# Fitting a helical binder to a nucleotidyl transferase domain

How does one small protein cover a surface that is oily in some places and acidic in others? Nonpolar side chains favor burial, while carboxylates resist leaving water unless they find a partner. That was the problem posed by our target, a polymerase nucleotidyl transferase domain-containing protein from Nitrospirota.

The target sequence: MEVKKTIDIQKLIKICRRHKINFLAIFGSYARGDYSEKSDLDLLIRFSEEVDDEITLLDFVGIEQELSEELQVKVDLLTEDSISPYIKKYIMDDLKVIYNEG

The starting binder, 80 residues long: QQQEQQQQLQAEEEAEEEALRAFYERQIGVVKELRRRYRGASGGAAILRRLQRHEGRLRRRLRRDLRFLRRVRRRARRRQ

Computed backbone of the complex, before any changes:
Amino acid sequence: MEVKKTIDIQKLIKICRRHKINFLAIFGSYARGDYSEKSDLDLLIRFSEEVDDEITLLDFVGIEQELSEELQVKVDLLTEDSISPYIKKYIMDDLKVIYNEG
Amino acid sequence: QQQEQQQQLQAEEEAEEEALRAFYERQIGVVKELRRRYRGASGGAAILRRLQRHEGRLRRRLRRDLRFLRRVRRRARRRQ
Repeated sequence: MEVKKTIDIQKLIKICRRHKINFLAIFGSYARGDYSEKSDLDLLIRFSEEVDDEITLLDFVGIEQELSEELQVKVDLLTEDSISPYIKKYIMDDLKVIYNEG
Repeated sequence: QQQEQQQQLQAEEEAEEEALRAFYERQIGVVKELRRRYRGASGGAAILRRLQRHEGRLRRRLRRDLRFLRRVRRRARRRQ
């Protein structure tokens, strides 16, 4: 019970780049620093235009599961299209951008 | 007249929440249809588990977003 779990950011980046993700940000409790052991790691991503039209829902949930397994945390993976328009403004205010290459 | 303005505001807030529910219900519907496609498919058990977890995440997102929207409204009212 000693240590609040931290995220291996380099591993996160490596996996995301392998899947041609050119924008990655953390939001929610992990971005604020008030997460608990049960908190999801909320990630906002964008795929490169080269692959974006080819990503299926099955690909997407597969990437989500890979991240969860490799990082040992429940990952909640979102694109802008999956953010509710009624809260999008507030999510965007809390973003911690890890990288943006697009 | 003030009561009618408050009733109109309440109706607008209820419509917003229903729209938010509909936003997530559409996504959940897509996941459910894909789960039906893979039901009974050879080698599909892992895919079904991933889809089930994703559906659960969508339902949790809905609950979080509703709580958040309601919190924002309470803060706005206190500033008035």

Nobody measured binding here, and every structure and effect I describe was computed.

At the start, the binder's first helix lay against the target's S82–Y86 stretch and its helical L57 and L58. The second helix ran from target L58, past acidic E64, D40, D42 and D76, to I87 and Y90. Each variant was made from the best design so far, which I call the parent sequence.

## The S84 loop and the acidic patch

Together, F23I, L51I and R57E greatly weakened predicted binding. In the parent sequence, F23 had covered target S82 through P85, L51 had touched target L58, and R57 had formed a salt bridge with target E64. The variant could not be placed reliably. A glutamate facing acids may have been repelled, although the reshaped nonpolar side chains could also have contributed.

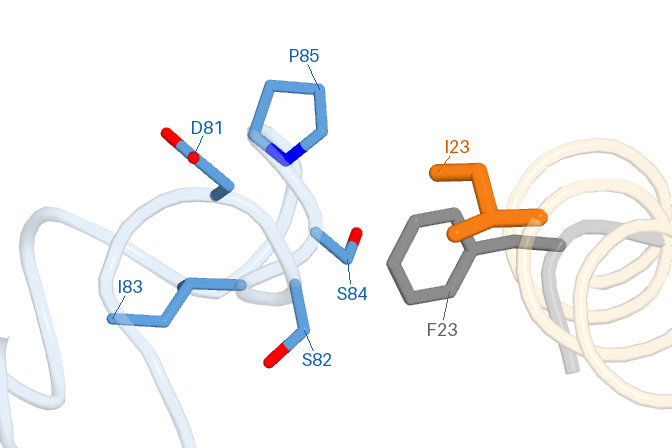
F23I beside target D81 through P85, with the old side chain gray, the new one orange and target residues blue. Throughout, dashed lines are the polar contacts of just the one model drawn; the text follows the consensus of the predictions, so the two can differ.

For L34A, Y38E and R57F, computed binding was steady, and the parent sequence stayed. Binder A34 only grazed target L57, while E38 still met target L58. Binder F57 gave up the salt bridge but lay against target D40, E64 and K74 through D76. Perhaps that broad contact offset the losses.

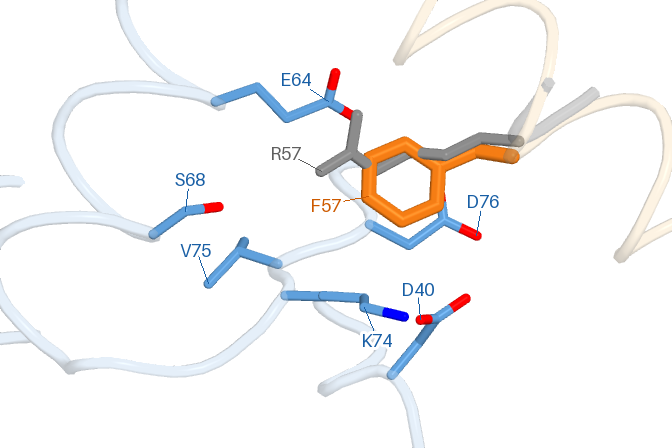
R57F among target D40, E64, K74, V75 and D76.

With R64K, F68L and V72I included, the binder was expected to outbind the parent sequence. On the second helix, K64 kept the salt bridges to target D42 and D76 and added D40. Binder L68 held target I87 but released Y90, which binder I72 still covered. Lysine's compact charged tip may have suited the clustered aspartates, though no change was tested alone. All three were carried forward.

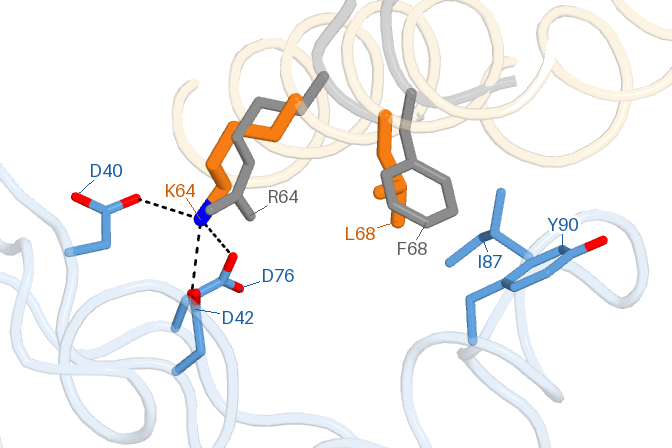
R64K and F68L with target D40, D42, D76, I87 and Y90.

The variant combining E16R, R57L and L68S was predicted to bind less tightly than its parent. Binder R16 lost touch with target Y86, as did the small, polar S68 with target I87. Binder L57 still rested on target E64, but leucine could supply neither arginine's salt bridge nor its hydrogen bonds to target S68 and the V75 backbone.

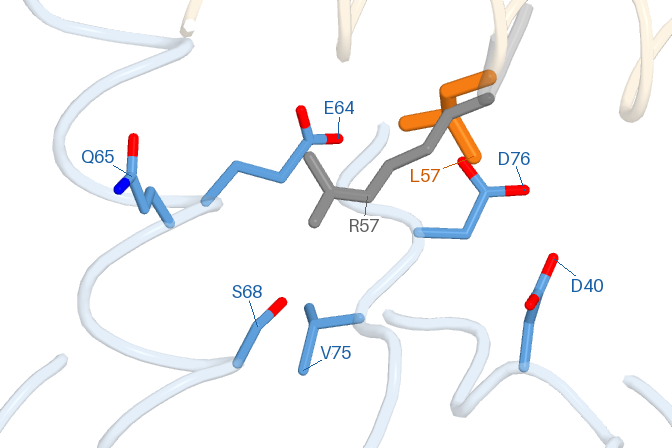
R57L near target E64, S68 and V75.

## The V61 helix and the loop around Y86

L51F, R53Q and R61A sharply weakened modelled binding. The binder's larger F51 reached target L57, L58 and V61, but its Q53 hardly met target Q65. Binder A61 lost arginine's salt bridge to target D76 and its contact with L78. Binder Y38 and H54 also lost packing, so the added ring may have disturbed its surroundings.

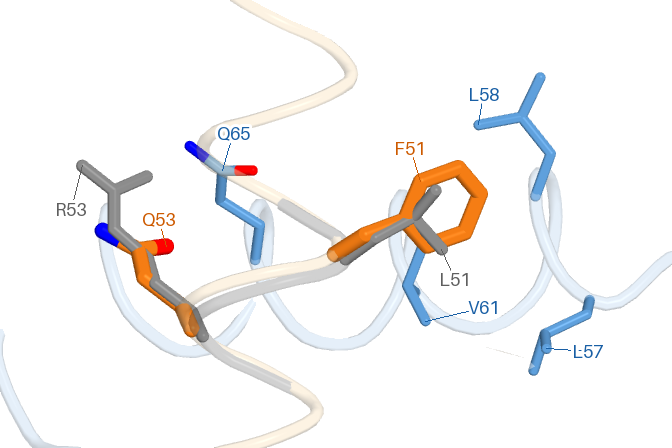
L51F and R53Q along target L57, L58, V61 and Q65.

For L20N, Y38F and K64H, predicted binding was much lower. Binder N20 gained a hydrogen bond to target S84, and F38 stayed on target L58. However, binder H64 kept none of lysine's bridges to the aspartates. Histidine is shorter and mostly uncharged at neutral pH, which made it my leading suspect.

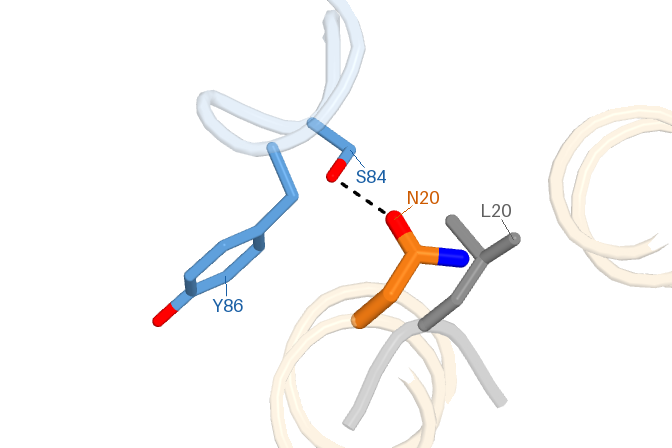
L20N beside target S84 and Y86.

Carrying L51D, R60I and L68A, the binder was expected to fall far short of the parent sequence. No dependable arrangement emerged, so we have only the old contacts to reason from. The changes put a charge where leucine had met target L58, removed a partner for target D40, and shortened the side chain on target I87. Any of these could have been costly.

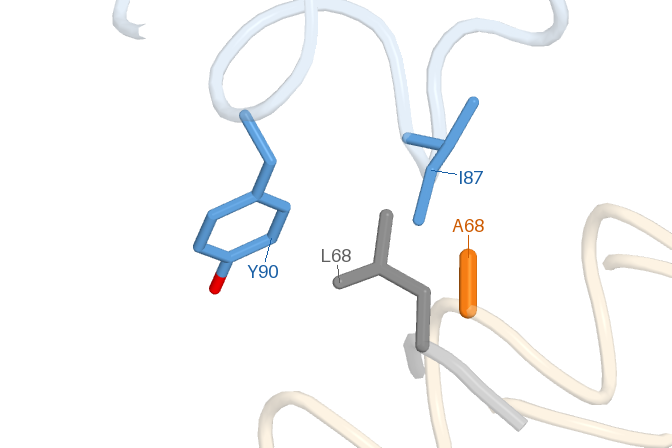
L68A near target I87 and Y90.

The A19E, F23M and R39E variant was predicted to bind more tightly than its parent. Binder E19 added a hydrogen bond to target Y86 while still lying against it. The flexible M23 kept target S82 through S84, and binder L20 settled onto S84. Binder E39, in the connecting loop, made no lasting contact. A better fit along the target loop was a plausible explanation, and all three changes entered the parent sequence.

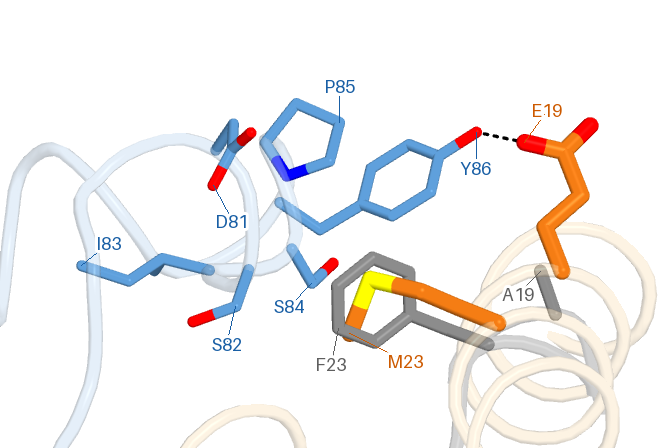
F23M and A19E along target D81 through Y86.

E14R, S42P and R50L left computed binding essentially unchanged and were not kept. Binder positions 14 and 42 had no stable target contact before or after. Binder L50 leaned on target Q65, where arginine had only brushed target V61, but the new contact brought no evident benefit.

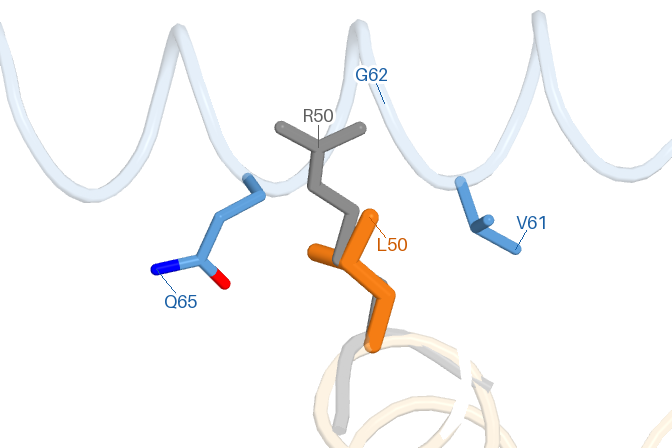
R50L near target V61, G62 and Q65.

## Y86, I87 and the leucine pair

For E16L, D65T and L69K, predicted binding was far lower. In the parent sequence, E16 had rested on target Y86, and both D65 and L69 on target I87. The variant's placement was uncertain, but bringing a charged lysine against that isoleucine could have carried a penalty for shedding water.

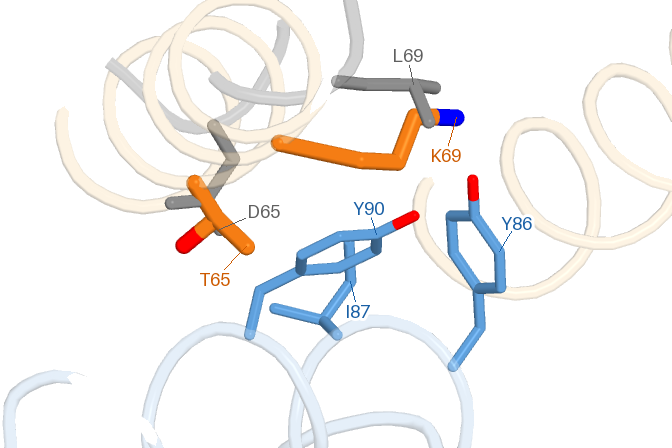
L69K and D65T beside target Y86, I87 and Y90.

With Q2L, E16Q and E25D, the binder was expected to track the parent sequence closely, and the parent was retained. Binder Q16 lay on target Y86 just as glutamate had, suggesting that this contact did not need a negative charge. Binder positions 2 and 25 remained without steady partners on the target.

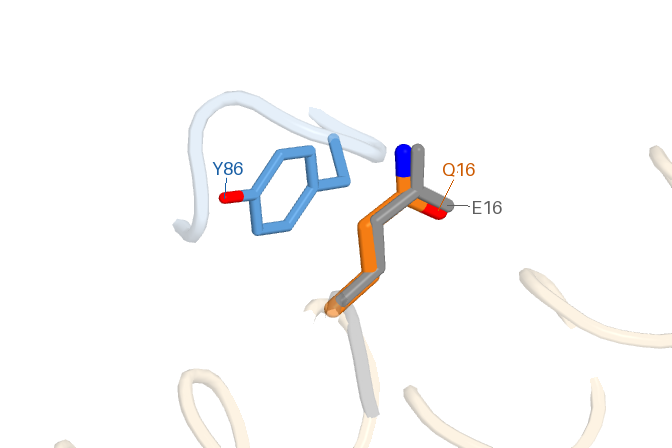
E16Q beside target Y86.

The Y24D, L34F and D65P variant was modelled as binding far less tightly, and it had no trustworthy bound position. Binder Y24 had skimmed target S82, L34 had met target L57 and L58, and D65 had touched target I87. Proline lacks the backbone hydrogen bond donor that a helix relies on, so it may have distorted the second helix. Crowding by the new phenylalanine was also possible.

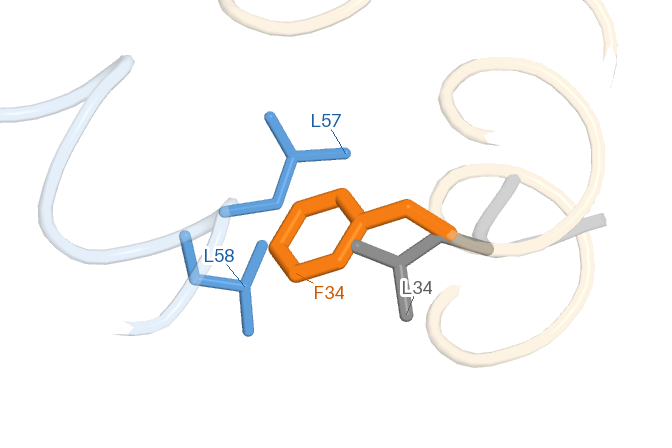
L34F near target L57 and L58, with the variant overlaid on its parent's pose.

Q27M, R60P and L69I strongly weakened predicted binding, again leaving the complex ill defined. Binder Q27 had barely reached target S82, while L69 had sat against target I87. Proline at binder position 60 removed the charge paired with target D40 and probably strained the helix, although its effect could not be separated from the others.

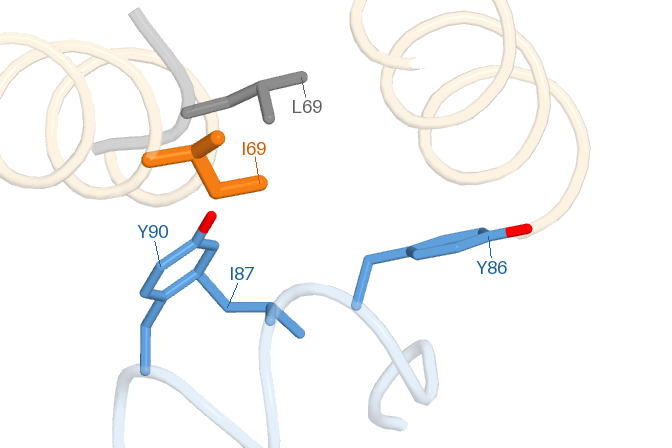
L69I beside target Y86, I87 and Y90.

## From E64 to the flanks of the site

For L34A, R57W and R71M, computed binding was much lower. Binder W57 turned to target D76 and L78, giving up arginine's polar links to target E64, Q65 and V75. Binder M71 gained target Y90, while A34 scarcely touched target L57. L34A had appeared earlier without a net loss, which pointed tentatively to tryptophan, though that comparison involved a different parent.

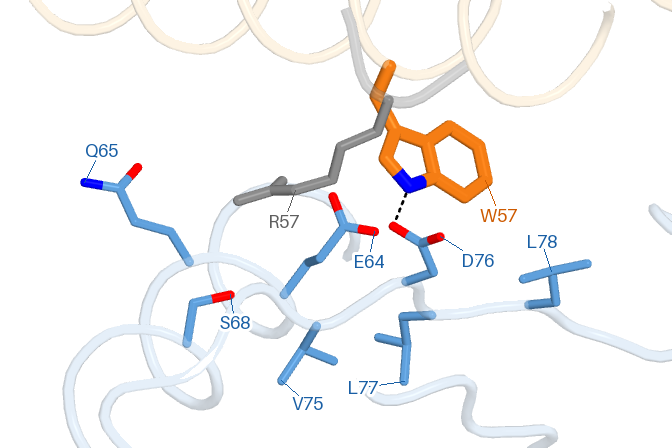
R57W among target E64, Q65, V75, D76 and L78.

With E19K, R50G and R60S included, the binder was expected to underperform the parent sequence by a wide margin. Binder K19 still lay on target Y86 but lost the hydrogen bond, and S60 could not maintain the salt bridge to target D40. Binder position 50 had little contact to lose, although glycine may have loosened the helix.

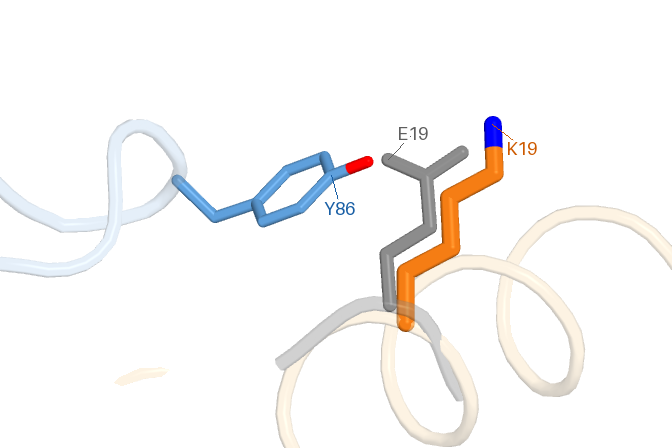
E19K beside target Y86.

The A15R, E16Q and Y24H variant was predicted to bind more tightly, and it became the parent sequence. Binder Q16 stayed on target Y86, while R15 and H24 made no steady target contact. Nearby, binder Q27 gained a hydrogen bond to the backbone of target S82. The changed residues' own contacts did not explain the improvement, so the effect may have been indirect.

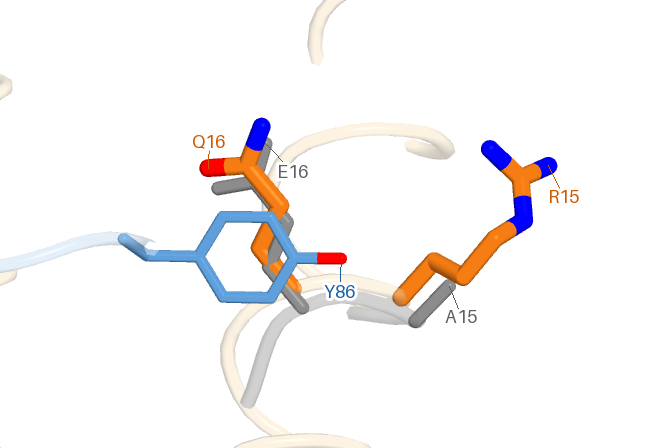
E16Q and A15R with target Y86.

Y38W, S42P and R49E left modelled binding about where it was and were set aside. Binder W38 covered target L58 as tyrosine had, so the larger ring apparently added little. Binder positions 42 and 49 stayed out of regular contact.

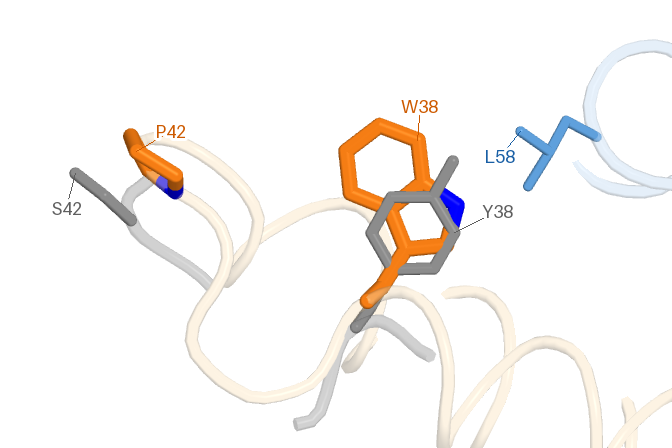
Y38W and S42P with target L58.

For E12D, E14R and V31T, predicted binding was steady, and the parent sequence stood. Binder D12 and R14 did not engage the target, and T31, like valine, only brushed target L57. Hydrogen bonds from binder Q27 to target S82 and from binder R57 to target Q65 disappeared, suggesting that neither was essential.

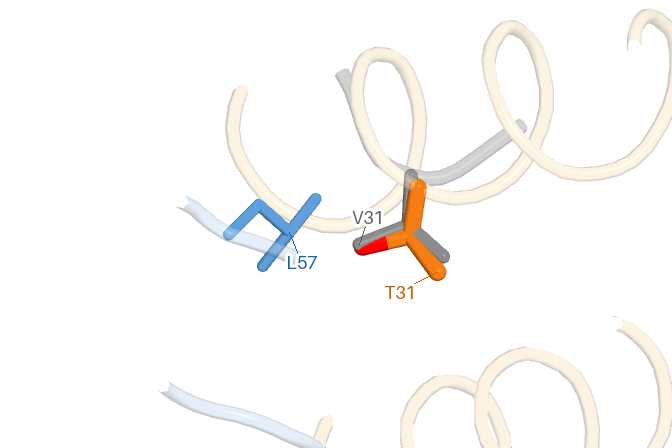
V31T near target L57.

## The whole interface

The best design combined A15R, E16Q, A19E, F23M, Y24H, R39E, R64K, F68L and V72I, and its predicted binding was far stronger than that of the starting binder.

Its sequence: QQQEQQQQLQAEEERQEEELRAMHERQIGVVKELRRRYEGASGGAAILRRLQRHEGRLRRRLRKDLRLLRRIRRRARRRQ

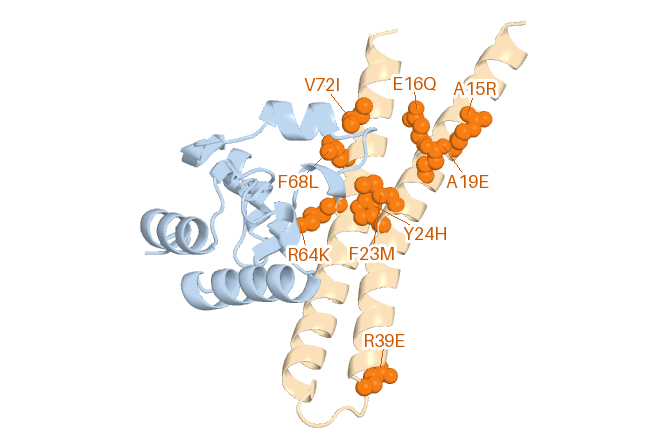
The final complex, with the target pale blue, the binder pale orange and side chains that differ from the start as orange spheres.

So what did this target want? Because the changes came in groups, the preferences at single positions remained inferences. At the center, the predictions favored positive side chains at binder positions 60, 61 and 64, facing target D40, D42 and D76, with lysine at 64. Binder H54 and R57 engaged target E64, although phenylalanine at 57 was tolerated in one combination.

Along the target's S82–Y86 stretch, the predictions favored a hydrogen-bonding glutamate at binder position 19, leucine at 20 and methionine at 23, with either glutamine or glutamate at 16. On the flanks they favored nonpolar side chains: binder L68, L69 and I72 around target I87, and binder L34 and L51 at the target's leucine pair. Binder position 38 was more permissive.

The things to avoid, on these predictions, were stripping positive charge from opposite the acidic patch, putting charges at binder positions 51 or 69, shrinking position 68 to serine or alanine, and placing proline or glycine within the second helix.